Client: The target is a hydrogenase maturation protease from Pseudomonadota.

Target sequence: MRARPTPVAPLLVFGWGNLSRGDDALGPLLIERLRVLAAPGLSVDYLDDYQLQIEHALDLVGRQRVLFVDASLSCLAPFEVTKLRAAPDSSFTSHALSPPALLQVFCNLRSEAPPPCTLLAIRGERFELGAPPSAAALAHLAAALAWAADWLAAPVAEPKPCSSNGVDSPQASATMRMATPLSTALPDSGSRT

Starting binder: SSEKKLKELIKELKKNPDSVEAIMALLRYLFELVISNDFDEDFIRLIREARRKLRDSYEKLKR

Computed backbone of the complex, before any changes:
């Protein structure tokens, strides 16, 4: 039986968008609102970013389910919910990465199925730089927030006890973790230059 | 080879660890490896660390 590393929360909510471009703020705003509403016993990680990045495939490891949140010009108001599947996309090189492409990166890295992933697309109307979110988008956000709260409240499966035959030596695996190779490859950019 | 290129990029970054240009050059090369599906989890973790260092460098400039 291996000693467990620090566990990640079984739930992940990831919202992205540009806070300075009107209704493109809907993803990060949903995250902000959910953090304020968080129940003390709820085990969830909340992440936000300007856009979805390829390294966020690492954030999917160990999750029981994941909710992605984004603004959409094309979904029906107030929001749409879809189940995500991994799909290759070689066009993600220098710009926005889609959730299906991120799931494909996960599959390639882990050689395992990704956790169940859901996209909550919130209908946005205006995306002008410097504009605040529109009144319509804020109404859509409120509806999406209620839906997301229900998604968070759905039961989380308890981890199975590790009671099967544990003849392997977990300590050898721990030494392979050796946080040294990657952290020593990049110089520290700290203030002591 | 990819190993030689990676070593050169790290060498340039060691000359100036806070250089946004050097960090971006490393990130571009790592993305080329991802596109070719010639990558592993260590490469993705390196991308995460490089992006974190880039954000830290921008935070210092704001101060």
């Amino acid at each position: 039986m291996r000693a467990r590393p620090t566990p990640v929360a079984p739930l992940l909510v990831f919202g992205w968008g540009n806070l300075s471009r009107g209704d493109d703020a809907l993803g990060p705003l949903l995250i902000e609102r959910l953090r304020v509403l968080a129940a003390p016993g709820l085990s969830v990680d909340y992440l936000d970013d300007y856009q979805l990045q390829i390294e966020h495939a690492l954030d999917l490891v160990g999750r029981q389910r994941v909710l992605f949140v984004d603004a959409s010009l094309s979904c029906l108001a107030p929001f749409e919910v879809t189940k995500l599947r991994a799909a290759p996309d070689s066009s993600f090189t220098s710009h926005a990465l889609s959730p299906p492409a991120l799931l494909q990166v996960f599959c390639n890295l882990r050689s395992e199925a990704p956790p169940p992933c859901t996209l909550l697309a919130i209908r946005g109307e205006r995306f002008e730089l410097g504009a605040p979110p529109s009144a319509a988008a804020l109404a859509h956000l409120a509806a999406a927030l209620a839906w997301a709260a229900d998604w968070l409240a759905a039961p989380v499966a308890e981890p199975k006890p590790c009671s099967s035959n544990g003849v392997d030596s977990p300590q050898a695996s721990a030494t392979m973790r050796m946080a040294t190779p990657l952290s020593t490859a990049l110089p520290d950019s700290g203030s002591r230059t | 080879s990819s190993e030689k290129k990676l070593k050169e990029l790290i060498k340039e970054l060691k000359k100036n660890p806070d250089s946004v240009e050097a960090i971006m050059a490393l990130l571009r090369y790592l993305f080329e490896l991802v596109i070719s599906n010639d990558f592993d989890e260590d490469f993705i973790r390196l991308i995460r660390e490089a992006r974190r260092k880039l954000r830290d460098s921008y935070e210092k400039l704001k101060r």

Consultant: Every structure and every verdict on binding here is predicted rather than measured.

Client: What does I44L/Y58M do in the binder's third helix?

Consultant: The starting binder has no reliable placement, so neither old residue has contacts to compare. The modelled interface improves greatly, and this variant becomes the running best. L44 nestles against the target's I54, E55, L58 and L109, while M58 makes no lasting contact. Leucine fitting that largely hydrophobic patch is the likelier explanation, though the edits come together.

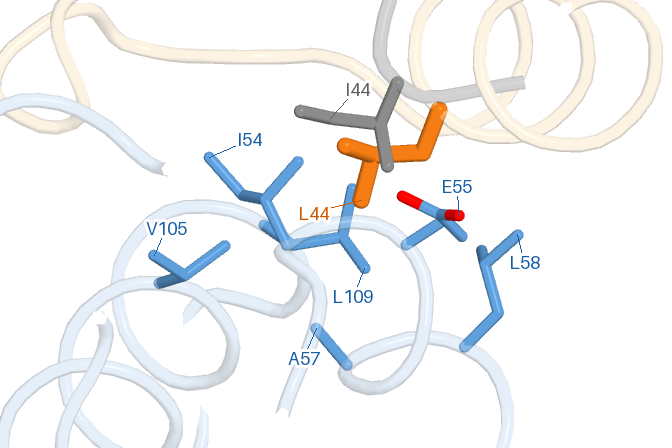
I44L beside target I54, E55, L58 and L109, with the old side chain gray, the new one orange and target residues blue. Here and below, any dashes link polar atoms that lie close in one sampled model; some don't hold up in repeat predictions, and the text doesn't count them.

Client: And I23M/L61A, in helices 2 and 3?

Consultant: Neither old residue steadily touches the target. The variant ranks worse. The new residues make no steady contact either, yet the binder shifts, so direct contacts don't explain the loss.

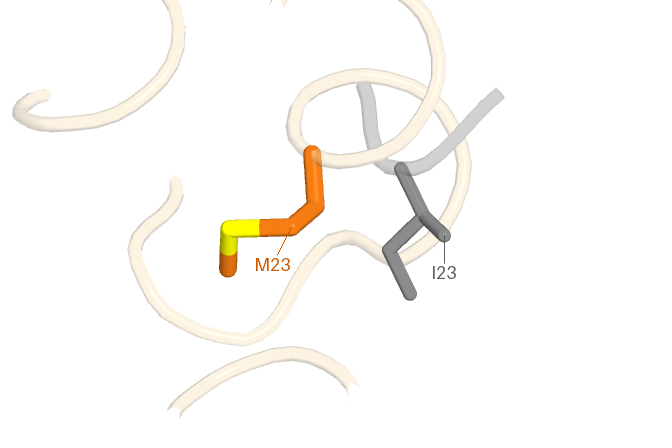
I23M, with the old binder overlaid on the new pose and no target residue close enough to draw.

Client: What about L33V/L44Y?

Consultant: L33, in helix 2, grazes target S94, and L44 occupies the hydrophobic patch. This pair comes out far behind in the prediction, with no dependable placement. Tyrosine may be too bulky and polar for the patch, although L33V could contribute.

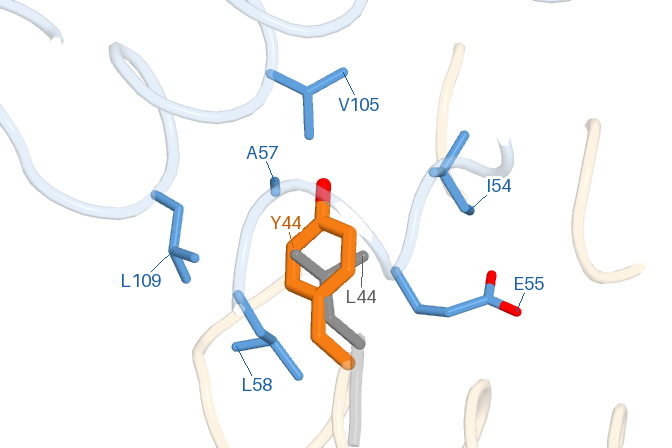
L44Y among target I54, E55, L58 and L109.

Client: How does L33T/R51Q fare?

Consultant: L33 only brushes target S94, but R51, in helix 3, hydrogen-bonds to target Q53 and forms a salt bridge with E55. The variant is expected to be a much weaker binder, and its position becomes uncertain. Neutral glutamine cannot keep the salt bridge, and threonine may also unsettle helix 2.

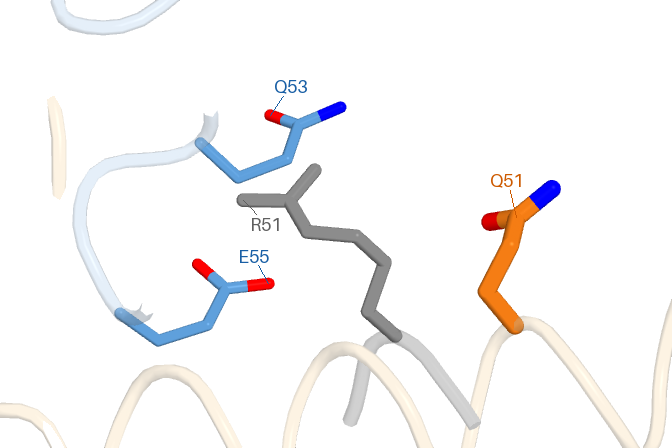
R51Q near target Q53 and E55, with the variant overlaid on the earlier pose.

Client: What happens with F31I/I47F?

Consultant: F31, in helix 2, rests on target H95, and I47, in helix 3, on target I54 and E55. The modelled interface deteriorates. I31 has no steady partner and F47 keeps only I54, while the binder moves and brings its V34 against target F92. That gain apparently fails to cover the losses.

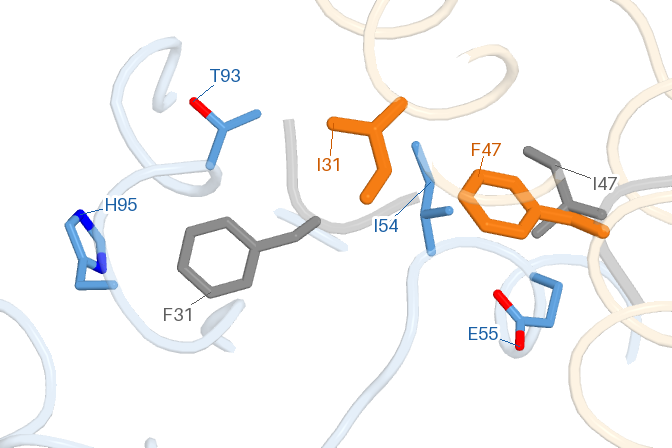
F31I/I47F with target I54, E55, T93 and H95.

Client: And E41Q/L44F, both in helix 3?

Consultant: E41 lies against target L58 and L109 and pairs with R110, next to the patch that holds binder L44. The variant ranks far worse and finds no convincing pose. As with tyrosine, an aromatic ring at 44 may crowd the patch, but the charge removed at 41 clouds that reading.

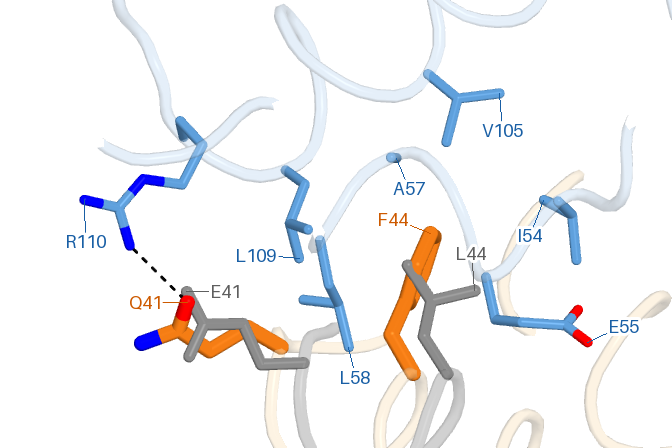
E41Q/L44F with target I54, L58, L109 and R110.

Client: Where does R45L/R51K land?

Consultant: R45, in helix 3, skims target L58, while R51 engages target Q53 and E55. It lands behind the running best in the prediction. In a shifted pose, L45 leans on target L58 and binder D42 meets target L182. K51 keeps the hydrogen bond and salt bridge but stops packing against Q53, so arginine's broader tip may fit better, though neither edit is isolated.

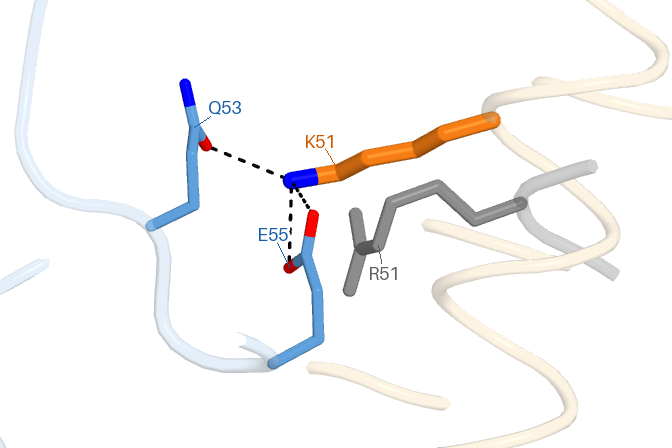
R51K beside target Q53 and E55, with the old binder overlaid on the new pose.

Client: What about R45E/I47N?

Consultant: R45 has that glancing contact with target L58, and I47 sits against target I54 and E55. The variant comes out ahead in the prediction, and both edits carry forward. E45 packs against L58, and N47 retains I54 while hydrogen-bonding to E55, which suggests that a small amide suits this partly polar spot. The binder also shifts: its F31 reaches target I54 and L97, and its V34 reaches V105. Meanwhile binder F39 leaves I54, and binder E41 loses its salt bridge to R110.

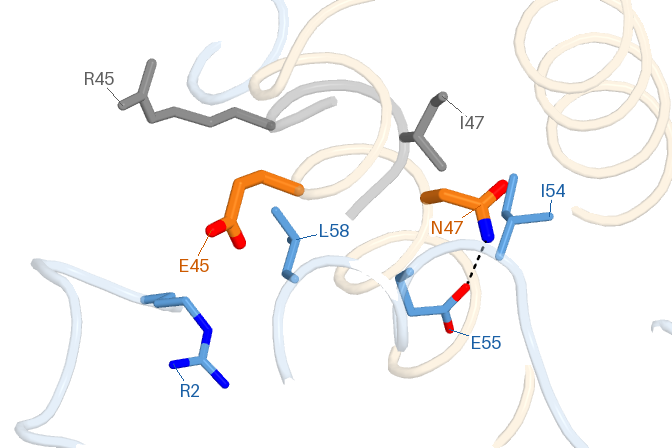
R45E/I47N with target I54, E55 and L58, the old binder overlaid on the new pose.

Client: How about I10L/L44I?

Consultant: I10, in helix 1, has no regular target contact, whereas L44 still fills the patch. The modelled interface deteriorates sharply, leaving no trustworthy pose. This restores the starting isoleucine, which branches closer to the backbone than leucine. Shape therefore seems to matter at 44 beyond hydrophobicity, though I10L may play a part.

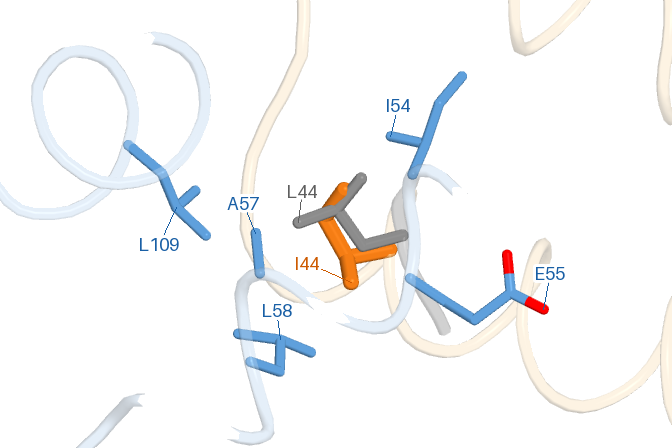
L44I among target I54, E55, L58 and L109.

Client: What does L6I/I35M do?

Consultant: L6, in helix 1, contacts target L182, and I35, in helix 2, just reaches target D89 and L97. This variant is expected to be a stronger binder and becomes the running best. The pose adjusts, I6 has no steady contact, and M35 settles against L97. Methionine's longer, flexible chain plausibly spans the gap, but the credit belongs to the pair.

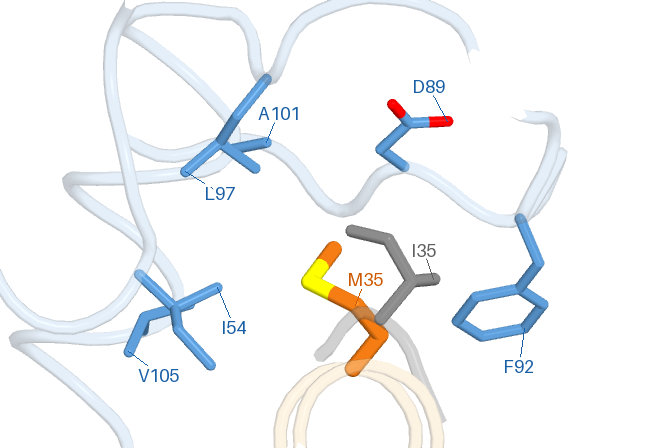
I35M with target D89, F92, L97 and V105.

Client: And V34S/R55Y?

Consultant: V34, in helix 2, touches target I54 and V105, while R55, in helix 3, has no consistent partner. The result ranks far worse. Y55 hydrogen-bonds to target D49 and touches L186, but S34 keeps only I54. The binder shifts, regaining the salt bridge to target R110 among other contacts, while its F31, M35 and N37 lose target I54, L97 and N108 respectively. The new contacts probably cannot replace the lost packing.

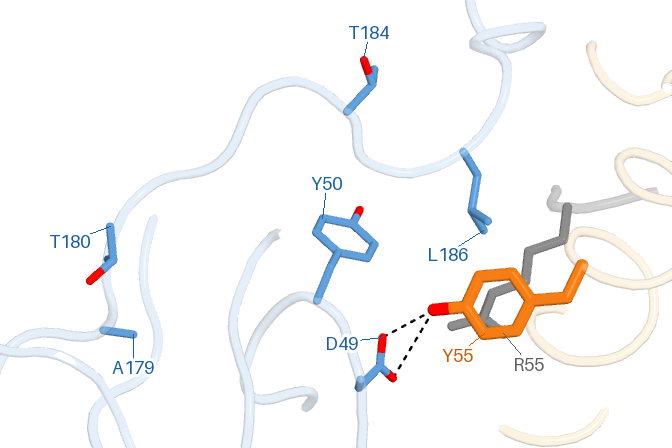
R55Y near target D49, Y50 and L186.

Client: What does I23M/L61A do on the current running best?

Consultant: Both old residues still lack steady target contacts. Here the variant falls far behind in the prediction and cannot be placed reliably. An indirect effect on the binder's fold is possible, but the contacts offer no explanation.

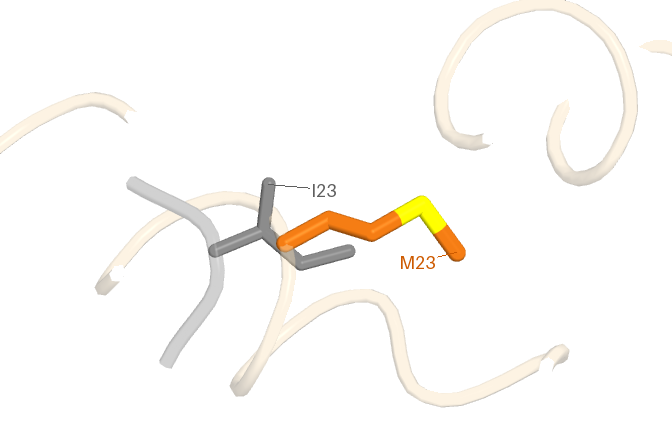
I23M, with no target residue near enough to show.

Client: And L61A/K62A, at the end of helix 3?

Consultant: Neither residue holds on to the target. The ranking is essentially unchanged, so the running best stays. The alanines make no steady contact either. Since L61A is tolerated here, I23M looks the likelier cause of the I23M/L61A losses.

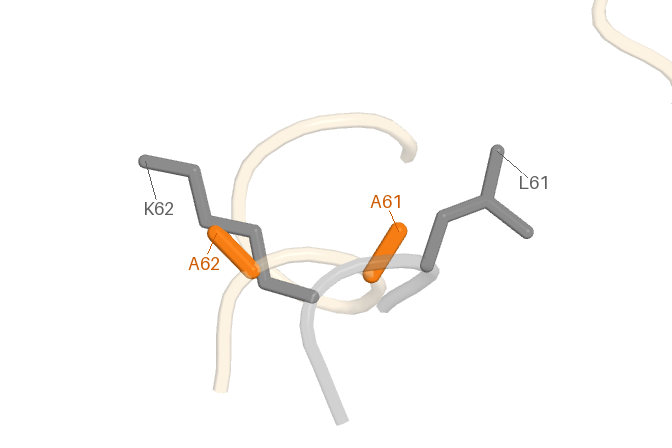
L61A/K62A, with the old binder overlaid on the new pose and no target residue within drawing range.

Client: How does E45F/N47F compare?

Consultant: E45 rests on target L58, and N47 touches target I54 and hydrogen-bonds to E55. A much weaker binder is expected. F45 contacts target R2 and L58, and F47 contacts I54 and E55 without the hydrogen bond. As the binder moves, its F31 gains target F92, its M35 trades L97 for I54, and its L44 loses I54 and E55. The rings may lever that leucine out of place.

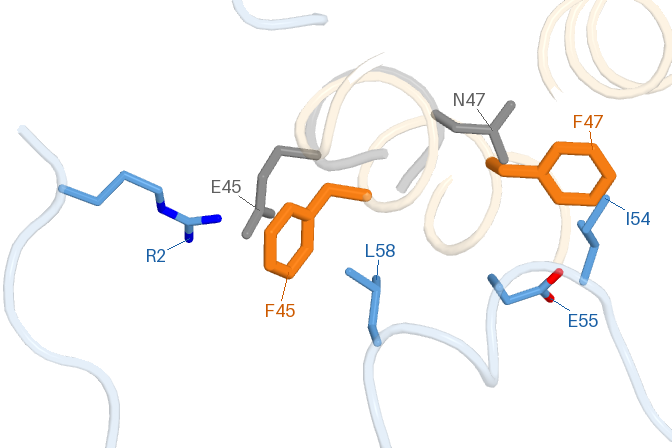
E45F/N47F with target R2, I54, E55 and L58.

Client: What about F31M/R48D?

Consultant: F31 lies on target I54. R48, in helix 3, packs against target E55, hydrogen-bonds to its backbone and forms a salt bridge with D59. The modelled interface deteriorates severely, and no clear pose remains. Aspartate would face acidic target residues, making repulsion a likely cause, although losing the ring at 31 may add to it.

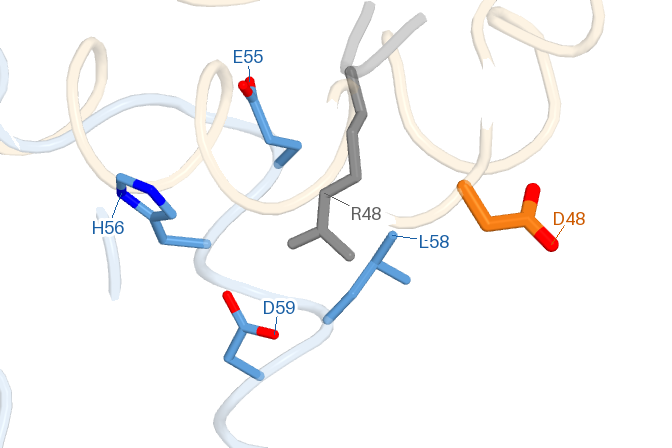
R48D near target E55, H56, L58 and D59, with the variant overlaid on the earlier pose.

Client: Which design is best overall?

Consultant: The one carrying L6I/I35M/I44L/R45E/I47N/Y58M. It ranks far better than the start, and its interface is predicted with confidence.

Final binder: SSEKKIKELIKELKKNPDSVEAIMALLRYLFELVMSNDFDEDFLELNREARRKLRDSMEKLKR

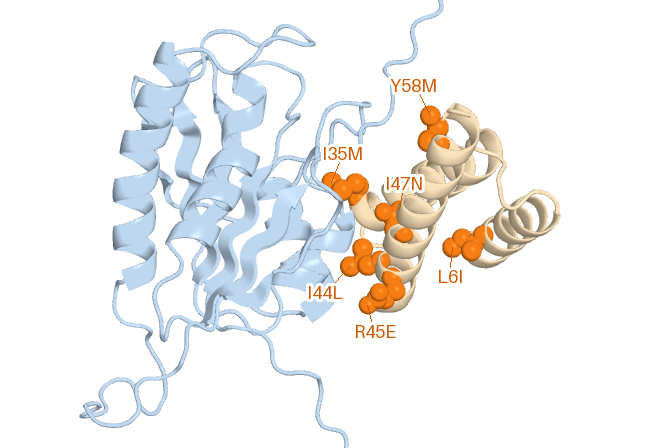
The final complex, with the target pale blue, the binder pale orange and side chains that differ from the start as orange spheres.

Client: So what does this target want from a binder?

Consultant: The predictions favor well-fitted hydrophobic cover for target I54, L58, V105 and L109. On the binder, that means leucine at 44, supported by F31, V34 and loop residue F39, with methionine at 35 reaching target L97. Binder E41 and E45 lie against target L58, and binder N37 against N108.

Alongside, they favor polar partners for the target's acidic stretch: asparagine at 47 for E55, arginine at 48 for D59 and the E55 backbone, and arginine at 51 for D49 and E55.

Because the edits come in pairs, single-position preferences remain inferences. With that caution, the predictions favor avoiding isoleucine or aromatics at 44, phenylalanine at 47, serine at 34, an acid at 48, replacements for arginine at 51, and methionine at 23.